The target was endonuclease III from Desulfurellales, a DNA repair enzyme, and the sequence used may cover just one domain of it.

Target sequence: MNQILERIKKHYPQPKLELNFSTPFELLVALVLSARCTDKLTNKITPKLFEIFPTPEALKEADYDELNELISSCSMHNTKAKNLIAIAKALCEYHNCKVPESLEELTKLPGIGRKTANIILSFGFGIPAVGVDTHVLRMANRLGISDSKKADVVEEEIKQKIPKEDWIVFYSGLILHGRHICKAKKPNCDECFLNDICPKIGVK

The binder was a nanobody of 116 residues, numbered sequentially along the chain rather than by an antibody scheme.

Starting nanobody: EVKLVESGGGLVQPGGSLRLSCAASGSIESLYVVGWYRQTPGKQRDLVADIESRGDTYYGDSVKGRFTISRDNTKNTVYLQMNSLKPEDTAVYYCYGIDNDQDEYWGQGTQVTVSS

Backbone model:
Amino acid sequence: MNQILERIKKHYPQPKLELNFSTPFELLVALVLSARCTDKLTNKITPKLFEIFPTPEALKEADYDELNELISSCSMHNTKAKNLIAIAKALCEYHNCKVPESLEELTKLPGIGRKTANIILSFGFGIPAVGVDTHVLRMANRLGISDSKKADVVEEEIKQKIPKEDWIVFYSGLILHGRHICKAKKPNCDECFLNDICPKIGVK
Amino acid sequence: EVKLVESGGGLVQPGGSLRLSCAASGSIESLYVVGWYRQTPGKQRDLVADIESRGDTYYGDSVKGRFTISRDNTKNTVYLQMNSLKPEDTAVYYCYGIDNDQDEYWGQGTQVTVSS
């Protein structure tokens, strides 16, 4: 475990998402849009969306039909448009038009689950948290960190095995490594800096 | 690698029906989302409907209640049943898929024309 952590920190020293954002609010919006969509598609939509609706104050006043059309290439765009407006209204009514820094308050927002809330805390605010997406789950299984298919179980097992100060850089590194090297269909073990210590559980 | 091929497009009268098929050359089960986009000239591609691997479906507002998406993993195919067709449904329809590596797969498109 310590060698895995140190190599991840060496090769992915700066936490990074593929989604484009400049504020915690932009991150929240991008994450809502990315459900059942690629980060690539989300990043095509968000420049114009953030130009028109850069803040909760702007988005709470959005016309549903206008917003829905802007995001019409996203899966679930009708639901996402309704949720985004409802989220913006809730942020302004209960949180002074700011994204809350609490897992509990974030998960009360429409369409915001535990994974998304953890990503907002970590990448939006630098608050120690672990967001378990499909890449993190796959990497944790292949590396023998967890044998669970349940994101909440994987999250807890990572938290138990990784020092709190390293949670963000570790799970961010797992996302990046899973996306670019240890892919779902075709892991590139020949290019993997963990090859010599990886148990390769579920590989081949 | 997955290759997607559409079929079933054509010319139909308003109020008519068409069934689009999307056949996958690789396993369609490797795609966690498969669906249909449509595009009219000069506009971006709009999502029509999709279905995820667990069976959850989504429909755009303009087609909800008229179109039905389904998948048949044994035939490695996704279907779009289009009923009560309107002239505004005229477009090129593209099958698309997303795998667990976030790779996108697109078919070459099939024309649907709704005209009297």

The site spanned target loops and helices around Arg36 to Asp39, Ser73 to Asn78, Arg138, and Lys183 to Lys185. All structures and effects here came from a prediction model and may not match real binding. Each mutant was built on the incumbent, the best design up to that point. Mutations always refer to the nanobody, and their contact partners to the target.

The first mutant was p.Asp101Met/p.Glu104Lys, both in CDR3. Asp101 had formed salt bridges with target Arg138 and Lys185, and Glu104 had hydrogen-bonded to Thr38. The pair was computed to be highly unfavorable. No reliable pose emerged, possibly because removing two acids and adding a base suited this positively charged surface poorly.

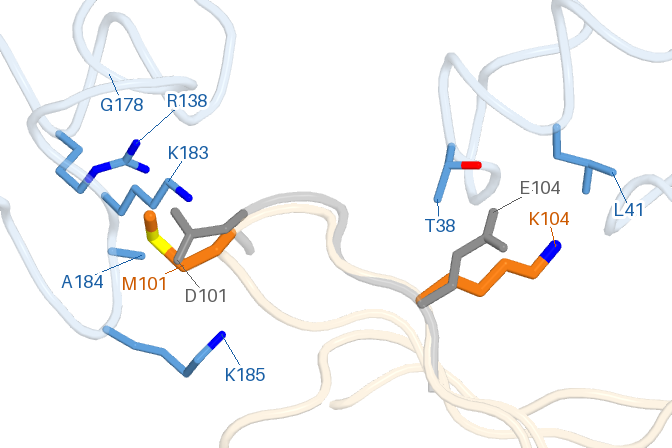
The p.Asp101Met/p.Glu104Lys mutant laid onto the earlier pose near Thr38, Arg138 and Lys185, with old side chains gray, new ones orange and target residues blue. The close-ups each come from a single predicted structure, whose polar contacts are dashed; some don't hold up in repeat predictions, and the text doesn't count them.

In p.Tyr58Phe/p.Asn100Glu, the CDR2 tyrosine had lain against target Met76 and His77 and hydrogen-bonded to His77 and Asn78, while the CDR3 asparagine had only grazed its neighbors. The modelled interaction got stronger, and this mutant became the incumbent. Phe58 packed against Met76, His77 and Asn78, and Glu100 gained a salt bridge to Arg138 and a hydrogen bond to Thr134. The new charge pair was a plausible contributor, though neither mutation was tested alone.

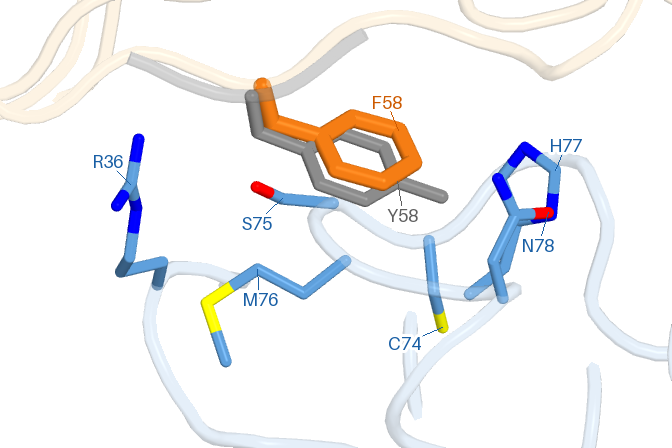
The p.Tyr58Phe mutation beside target Met76, His77 and Asn78.

Next, p.Phe58Tyr/p.Asp101Tyr restored the hydroxyl at 58 and replaced an aspartate that rested on target Lys183 and Ala184. The predicted effect was strongly negative. Tyr58 regained hydrogen bonds and Tyr101 reached His135 and Arg179, but the binder's Glu100 lost its packing on Ala184. New contacts apparently could not make up for a bulky, neutral ring among basic residues.

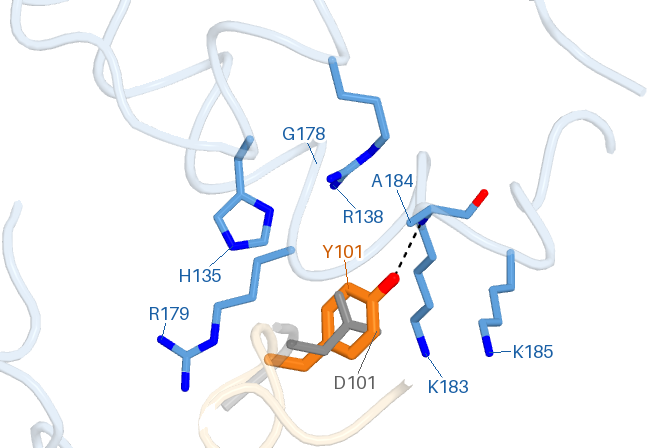
The p.Asp101Tyr mutation near target His135, Arg179, Lys183 and Ala184.

The mutant p.Asp56Ser/p.Phe58Asn altered a residue with a backbone hydrogen bond to target Arg36, along with the ring covering Met76 to Asn78. It was predicted to bind more weakly. Ser56 kept the backbone bond, whereas Asn58 packed only on Met76, which suggested that the lost aromatic surface mattered.

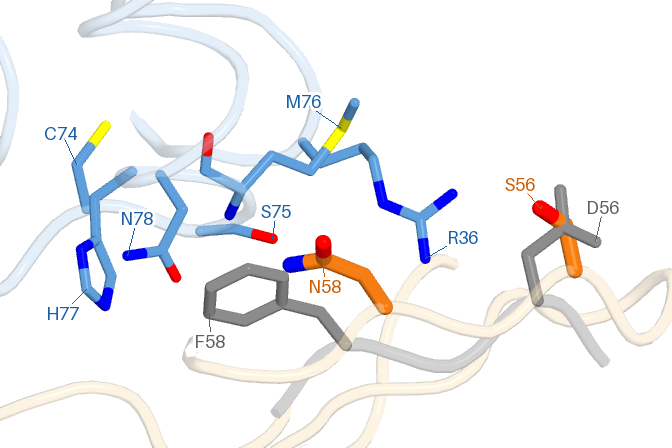
The p.Asp56Ser/p.Phe58Asn mutations near target Arg36 and Met76 to Asn78.

With p.Tyr59Asn/p.Asp101Arg, a tyrosine at the fringe of target Asn78 changed together with the aspartate beside Lys183 and Ala184. This was expected to hurt badly. The model found no dependable pose; repulsion between the new arginine and the target's basic residues was one likely cause.

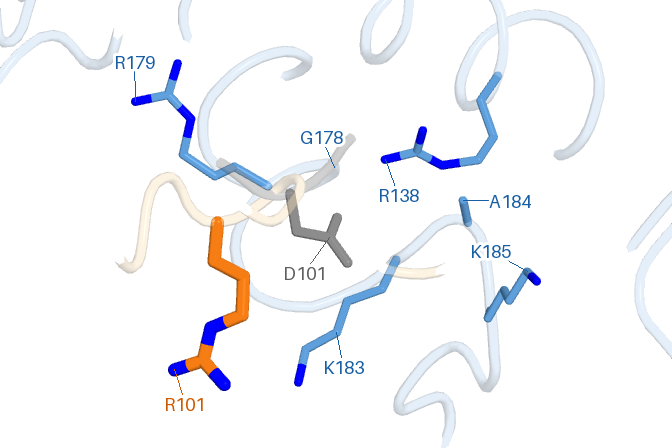
The p.Asp101Arg mutation near target Arg138, Arg179, Lys183 and Lys185.

The single mutation p.Asp101Gln probed the same aspartate and its hydrogen bond to the target's Ala184 backbone. The modelled interaction became much weaker. Gln101 bonded to the Arg179 backbone instead, and neighboring Glu100 again lost its packing on Ala184. Since even a polar replacement was costly by itself, this position seemed to need aspartate's short reach, its charge, or both.

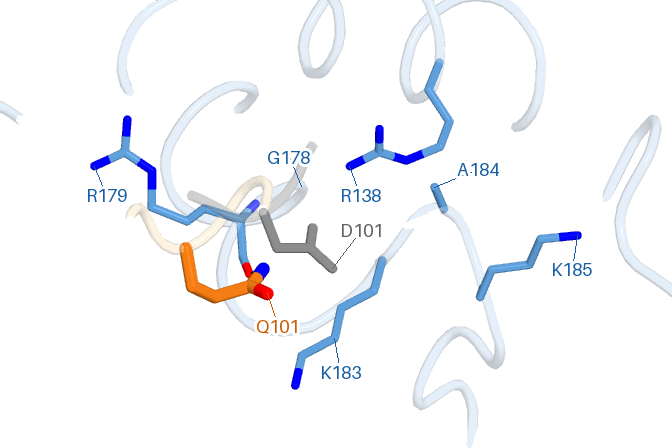
The p.Asp101Gln mutation near target Arg179, Lys183 and Ala184.

In p.Thr57Pro/p.Ile98Phe, Thr57 had only brushed target Arg36, and Ile98 had packed against Cys37 and Thr38. The combination was computed to be favorable and was carried forward. Pro57 stayed peripheral, while Phe98 extended the packing to Arg36, which also gained a backbone hydrogen bond with the binder's Asp50 and a salt bridge with Glu52. The larger ring may have filled space beside the arginine, although proline could also have helped by stiffening CDR2.

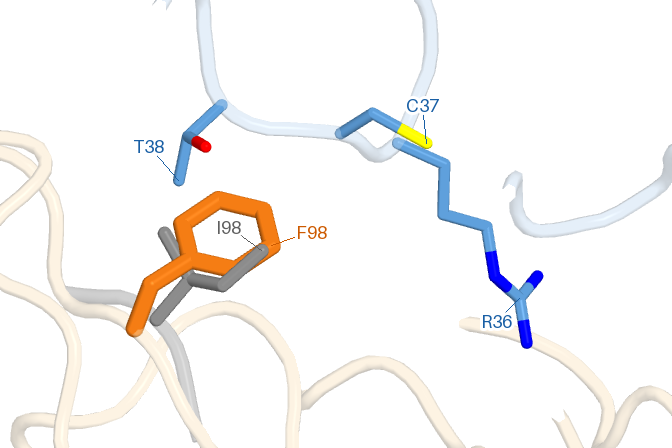
The p.Ile98Phe mutation beside target Arg36, Cys37 and Thr38.

Two acids were replaced in p.Asp50Asn/p.Asp99Tyr. Asp50 had paired with target Arg36 and hydrogen-bonded to Ser75, and Asp99 had paired with Lys185. The mutant was predicted to bind far more weakly. Asn50 retained only the Ser75 bond, and Tyr99 merely leaned on Lys185. Losing salt bridges at both ends of the interface probably outweighed the contacts gained elsewhere in CDR3.

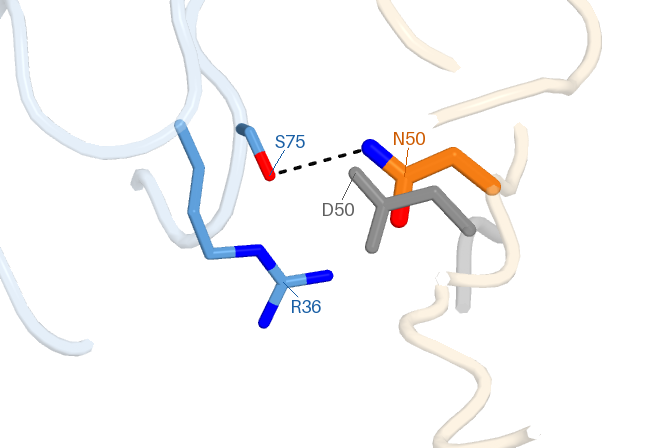
The p.Asp50Asn mutation near target Arg36 and Ser75.

The mutation p.Glu52Asp shortened a CDR2 side chain that packed against target Arg36 and formed a salt bridge with it. Its predicted effect was positive, making this the new incumbent. Asp52 made the same contacts, so they did not explain the gain. A shorter side chain may simply have had less freedom to lose on binding.

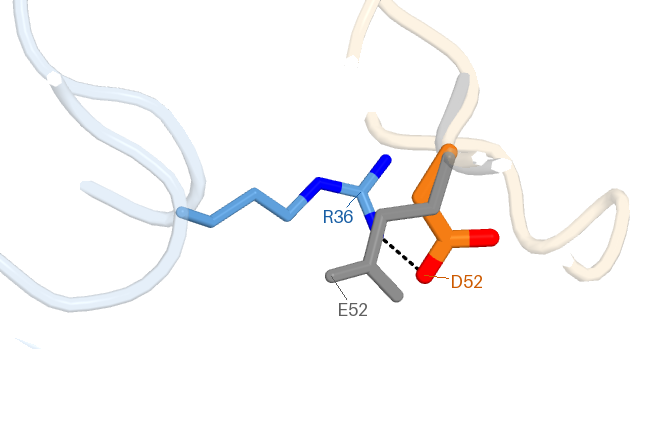
The p.Glu52Asp mutation beside target Arg36.

For p.Val33His/p.Tyr96Ile, the CDR1 valine had packed on target Arg36, and the tyrosine had lightly touched Thr38. The result was computed to be very unfavorable. His33 still met Arg36, but Ile96 had no stable partner, and the binder's Phe98 lost its packing on Arg36 and Cys37. Either mutation might have disturbed the seating of that ring.

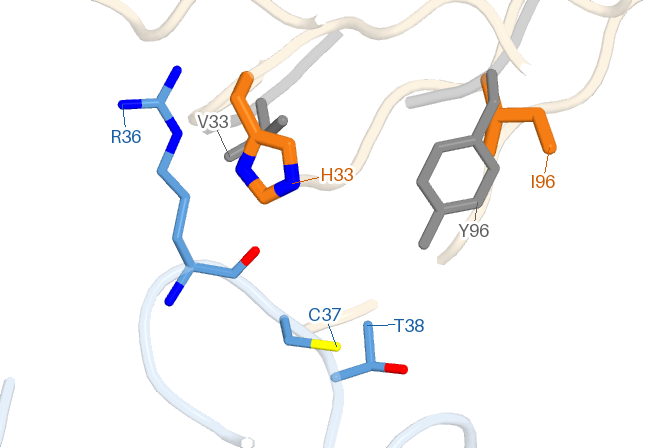
The p.Val33His/p.Tyr96Ile mutations near target Arg36, Cys37 and Thr38.

Then p.Asp56Ser was tried alone, at the residue with a backbone bond to target Arg36. Predicted binding was essentially unchanged, and the incumbent kept Asp56. Serine preserved the bond, as expected of a main-chain contact. This also pointed to p.Phe58Asn as the likelier cause of the earlier paired loss.

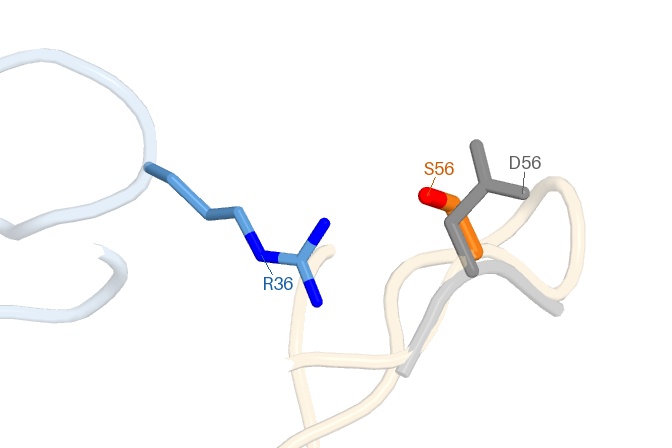
The p.Asp56Ser mutation beside target Arg36.

The mutant p.Asp50Ser/p.Phe58Trp exchanged the acid bound to target Arg36 and Ser75 and enlarged the ring lying along Ser75 to Asn78. The modelled interaction weakened. Ser50 held Ser75 but released Arg36, while Trp58 gained a hydrogen bond to Asn78 and stopped packing on Ser75. The missing salt bridge was a plausible cause, though the larger ring could have contributed.

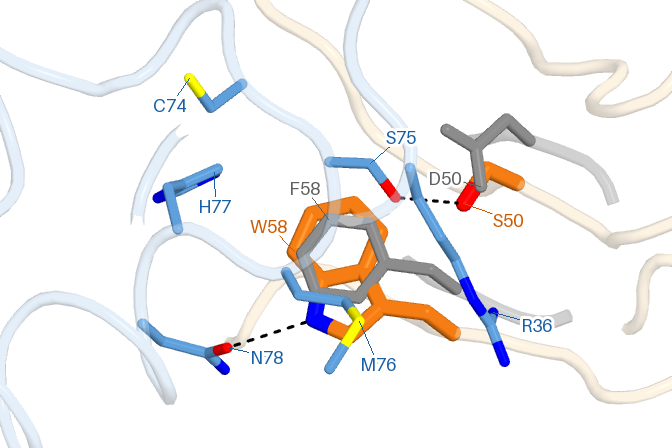
The p.Asp50Ser/p.Phe58Trp mutations near target Arg36 and Ser75 to Asn78.

In p.Tyr96Trp/p.Asp103Tyr, the tyrosine had been in marginal contact with target Thr38, and the aspartate had formed a salt bridge with Lys185. These mutations were expected to hurt greatly. The nanobody adopted a different pose, with Trp96 on Arg36 and Met76, and Tyr103 against Val132, Thr134 and Ala151. Added bulk and lost charge may have undermined the original fit.

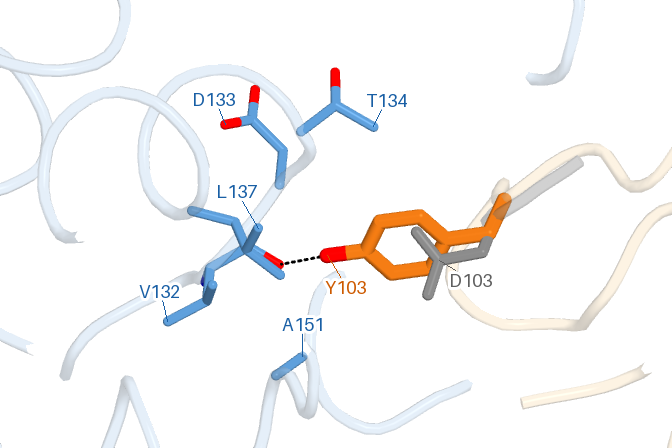
The p.Asp103Tyr mutation near target Val132, Thr134 and Ala151, with the old binder laid onto the new pose.

Two CDR3 rings were removed in p.Phe98Thr/p.Tyr105Gln. Phe98 had covered target Arg36 to Thr38, whereas Tyr105 had scarcely reached Lys185. The predicted effect was negative. Thr98 packed on Thr38 alone and Gln105 made no lasting contact, so reduced coverage at 98 seemed the more likely explanation.

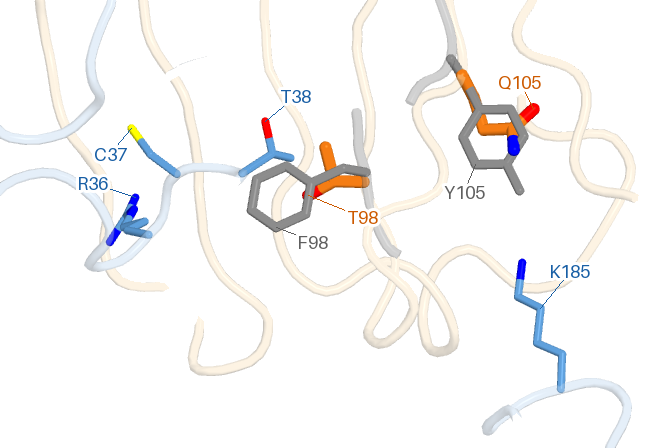
The p.Phe98Thr/p.Tyr105Gln mutations near target Arg36 to Thr38 and Lys185.

The pair p.Phe98Val/p.Gln102Asp changed the same phenylalanine and a glutamine that packed on target Thr38 and Asp39 and bonded to the Asp39 backbone. Weaker binding was predicted. Val98 reached only Thr38, and Asp102 traded the glutamine's contacts for a salt bridge with Arg179. An extra charge pair apparently did not compensate for the lost packing.

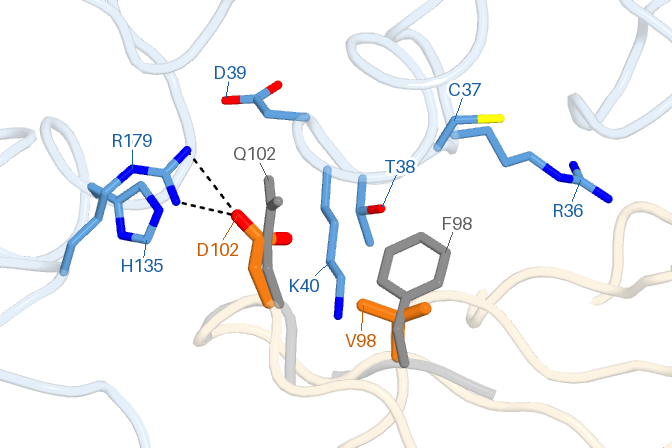
The p.Phe98Val/p.Gln102Asp mutations near target Arg36 to Asp39 and Arg179.

With p.Val33Glu/p.Glu100His, the valine against target Arg36 was replaced along with the glutamate that engaged Thr134, Arg138 and Ala184. This was computed to be highly unfavorable. No trustworthy pose remained to inspect, but losing the Arg138 salt bridge or crowding another acid near the binder's Asp50 and Asp52 could have been responsible.

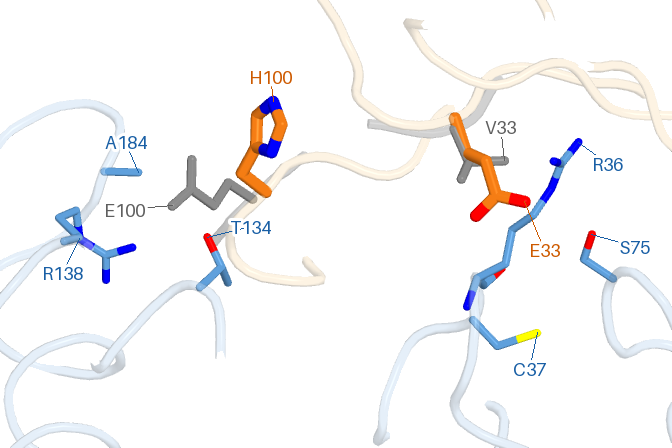
The p.Val33Glu/p.Glu100His mutant laid onto the earlier pose near target Arg36, Thr134 and Arg138.

The mutant p.Asp50Val/p.Phe58Trp revisited the acid holding target Arg36 and Ser75 and the ring spanning Ser75 to Asn78. It was expected to hurt binding. Val50 hardly reached Ser75, Trp58 hydrogen-bonded to Asn78, and the binder's Tyr37 lost its bond to the Ser73 backbone. Every replacement of Asp50 had given up the Arg36 salt bridge, suggesting that its charge mattered, although none was tested alone.

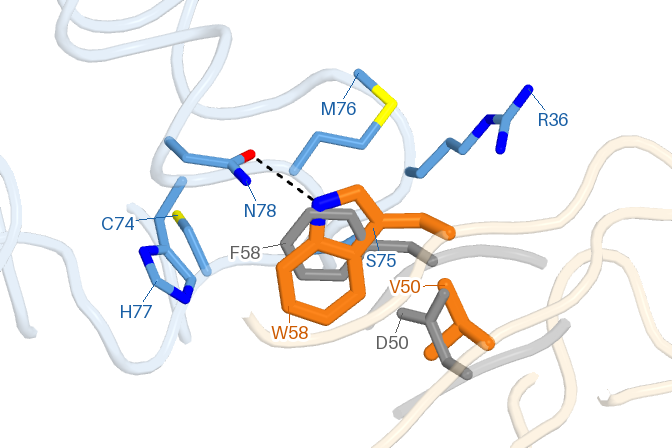
The p.Asp50Val/p.Phe58Trp mutations near target Arg36 and Ser75 to Asn78.

The best design overall was therefore p.Glu52Asp/p.Thr57Pro/p.Tyr58Phe/p.Ile98Phe/p.Asn100Glu. It had a confidently modelled interface and was predicted to bind far more tightly than the starting nanobody.

Final nanobody: EVKLVESGGGLVQPGGSLRLSCAASGSIESLYVVGWYRQTPGKQRDLVADIDSRGDPFYGDSVKGRFTISRDNTKNTVYLQMNSLKPEDTAVYYCYGFDEDQDEYWGQGTQVTVSS

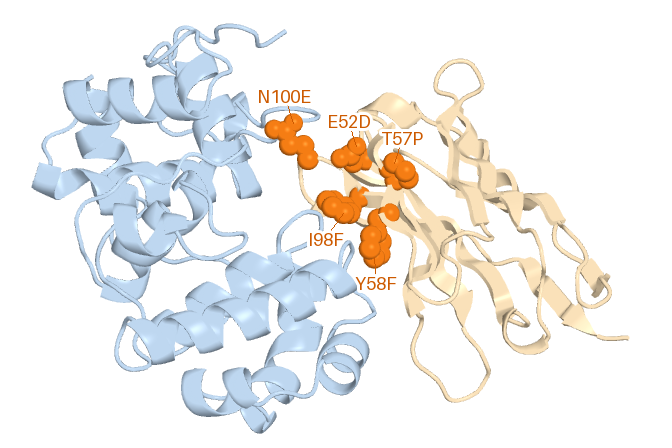
The final complex, with the target pale blue, the binder pale orange and side chains that differ from the start as orange spheres.

For this target, the predictions favored well-placed acids facing two basic regions. Target Arg36 was best met by binder Asp50 and Asp52, with compact Val33 alongside. Target Arg138 and Lys183 to Lys185 were matched by Asp99, Glu100, Asp101 and Asp103 in CDR3, with the clearest evidence for aspartate at 101. Phenylalanine was preferred at binder position 58, along target Ser75 to Asn78, and at 98, over Arg36 to Thr38. Binder Gln102 and Glu104 added polar contacts around target Thr38, while position 56 accepted either aspartate or serine.

The predictions argued against neutralizing or reversing the acids that formed salt bridges, shrinking either phenylalanine, or replacing Val33 or Tyr96, although most of that evidence came from paired mutations. New contacts were not enough when they came at the expense of this arrangement of charges and rings.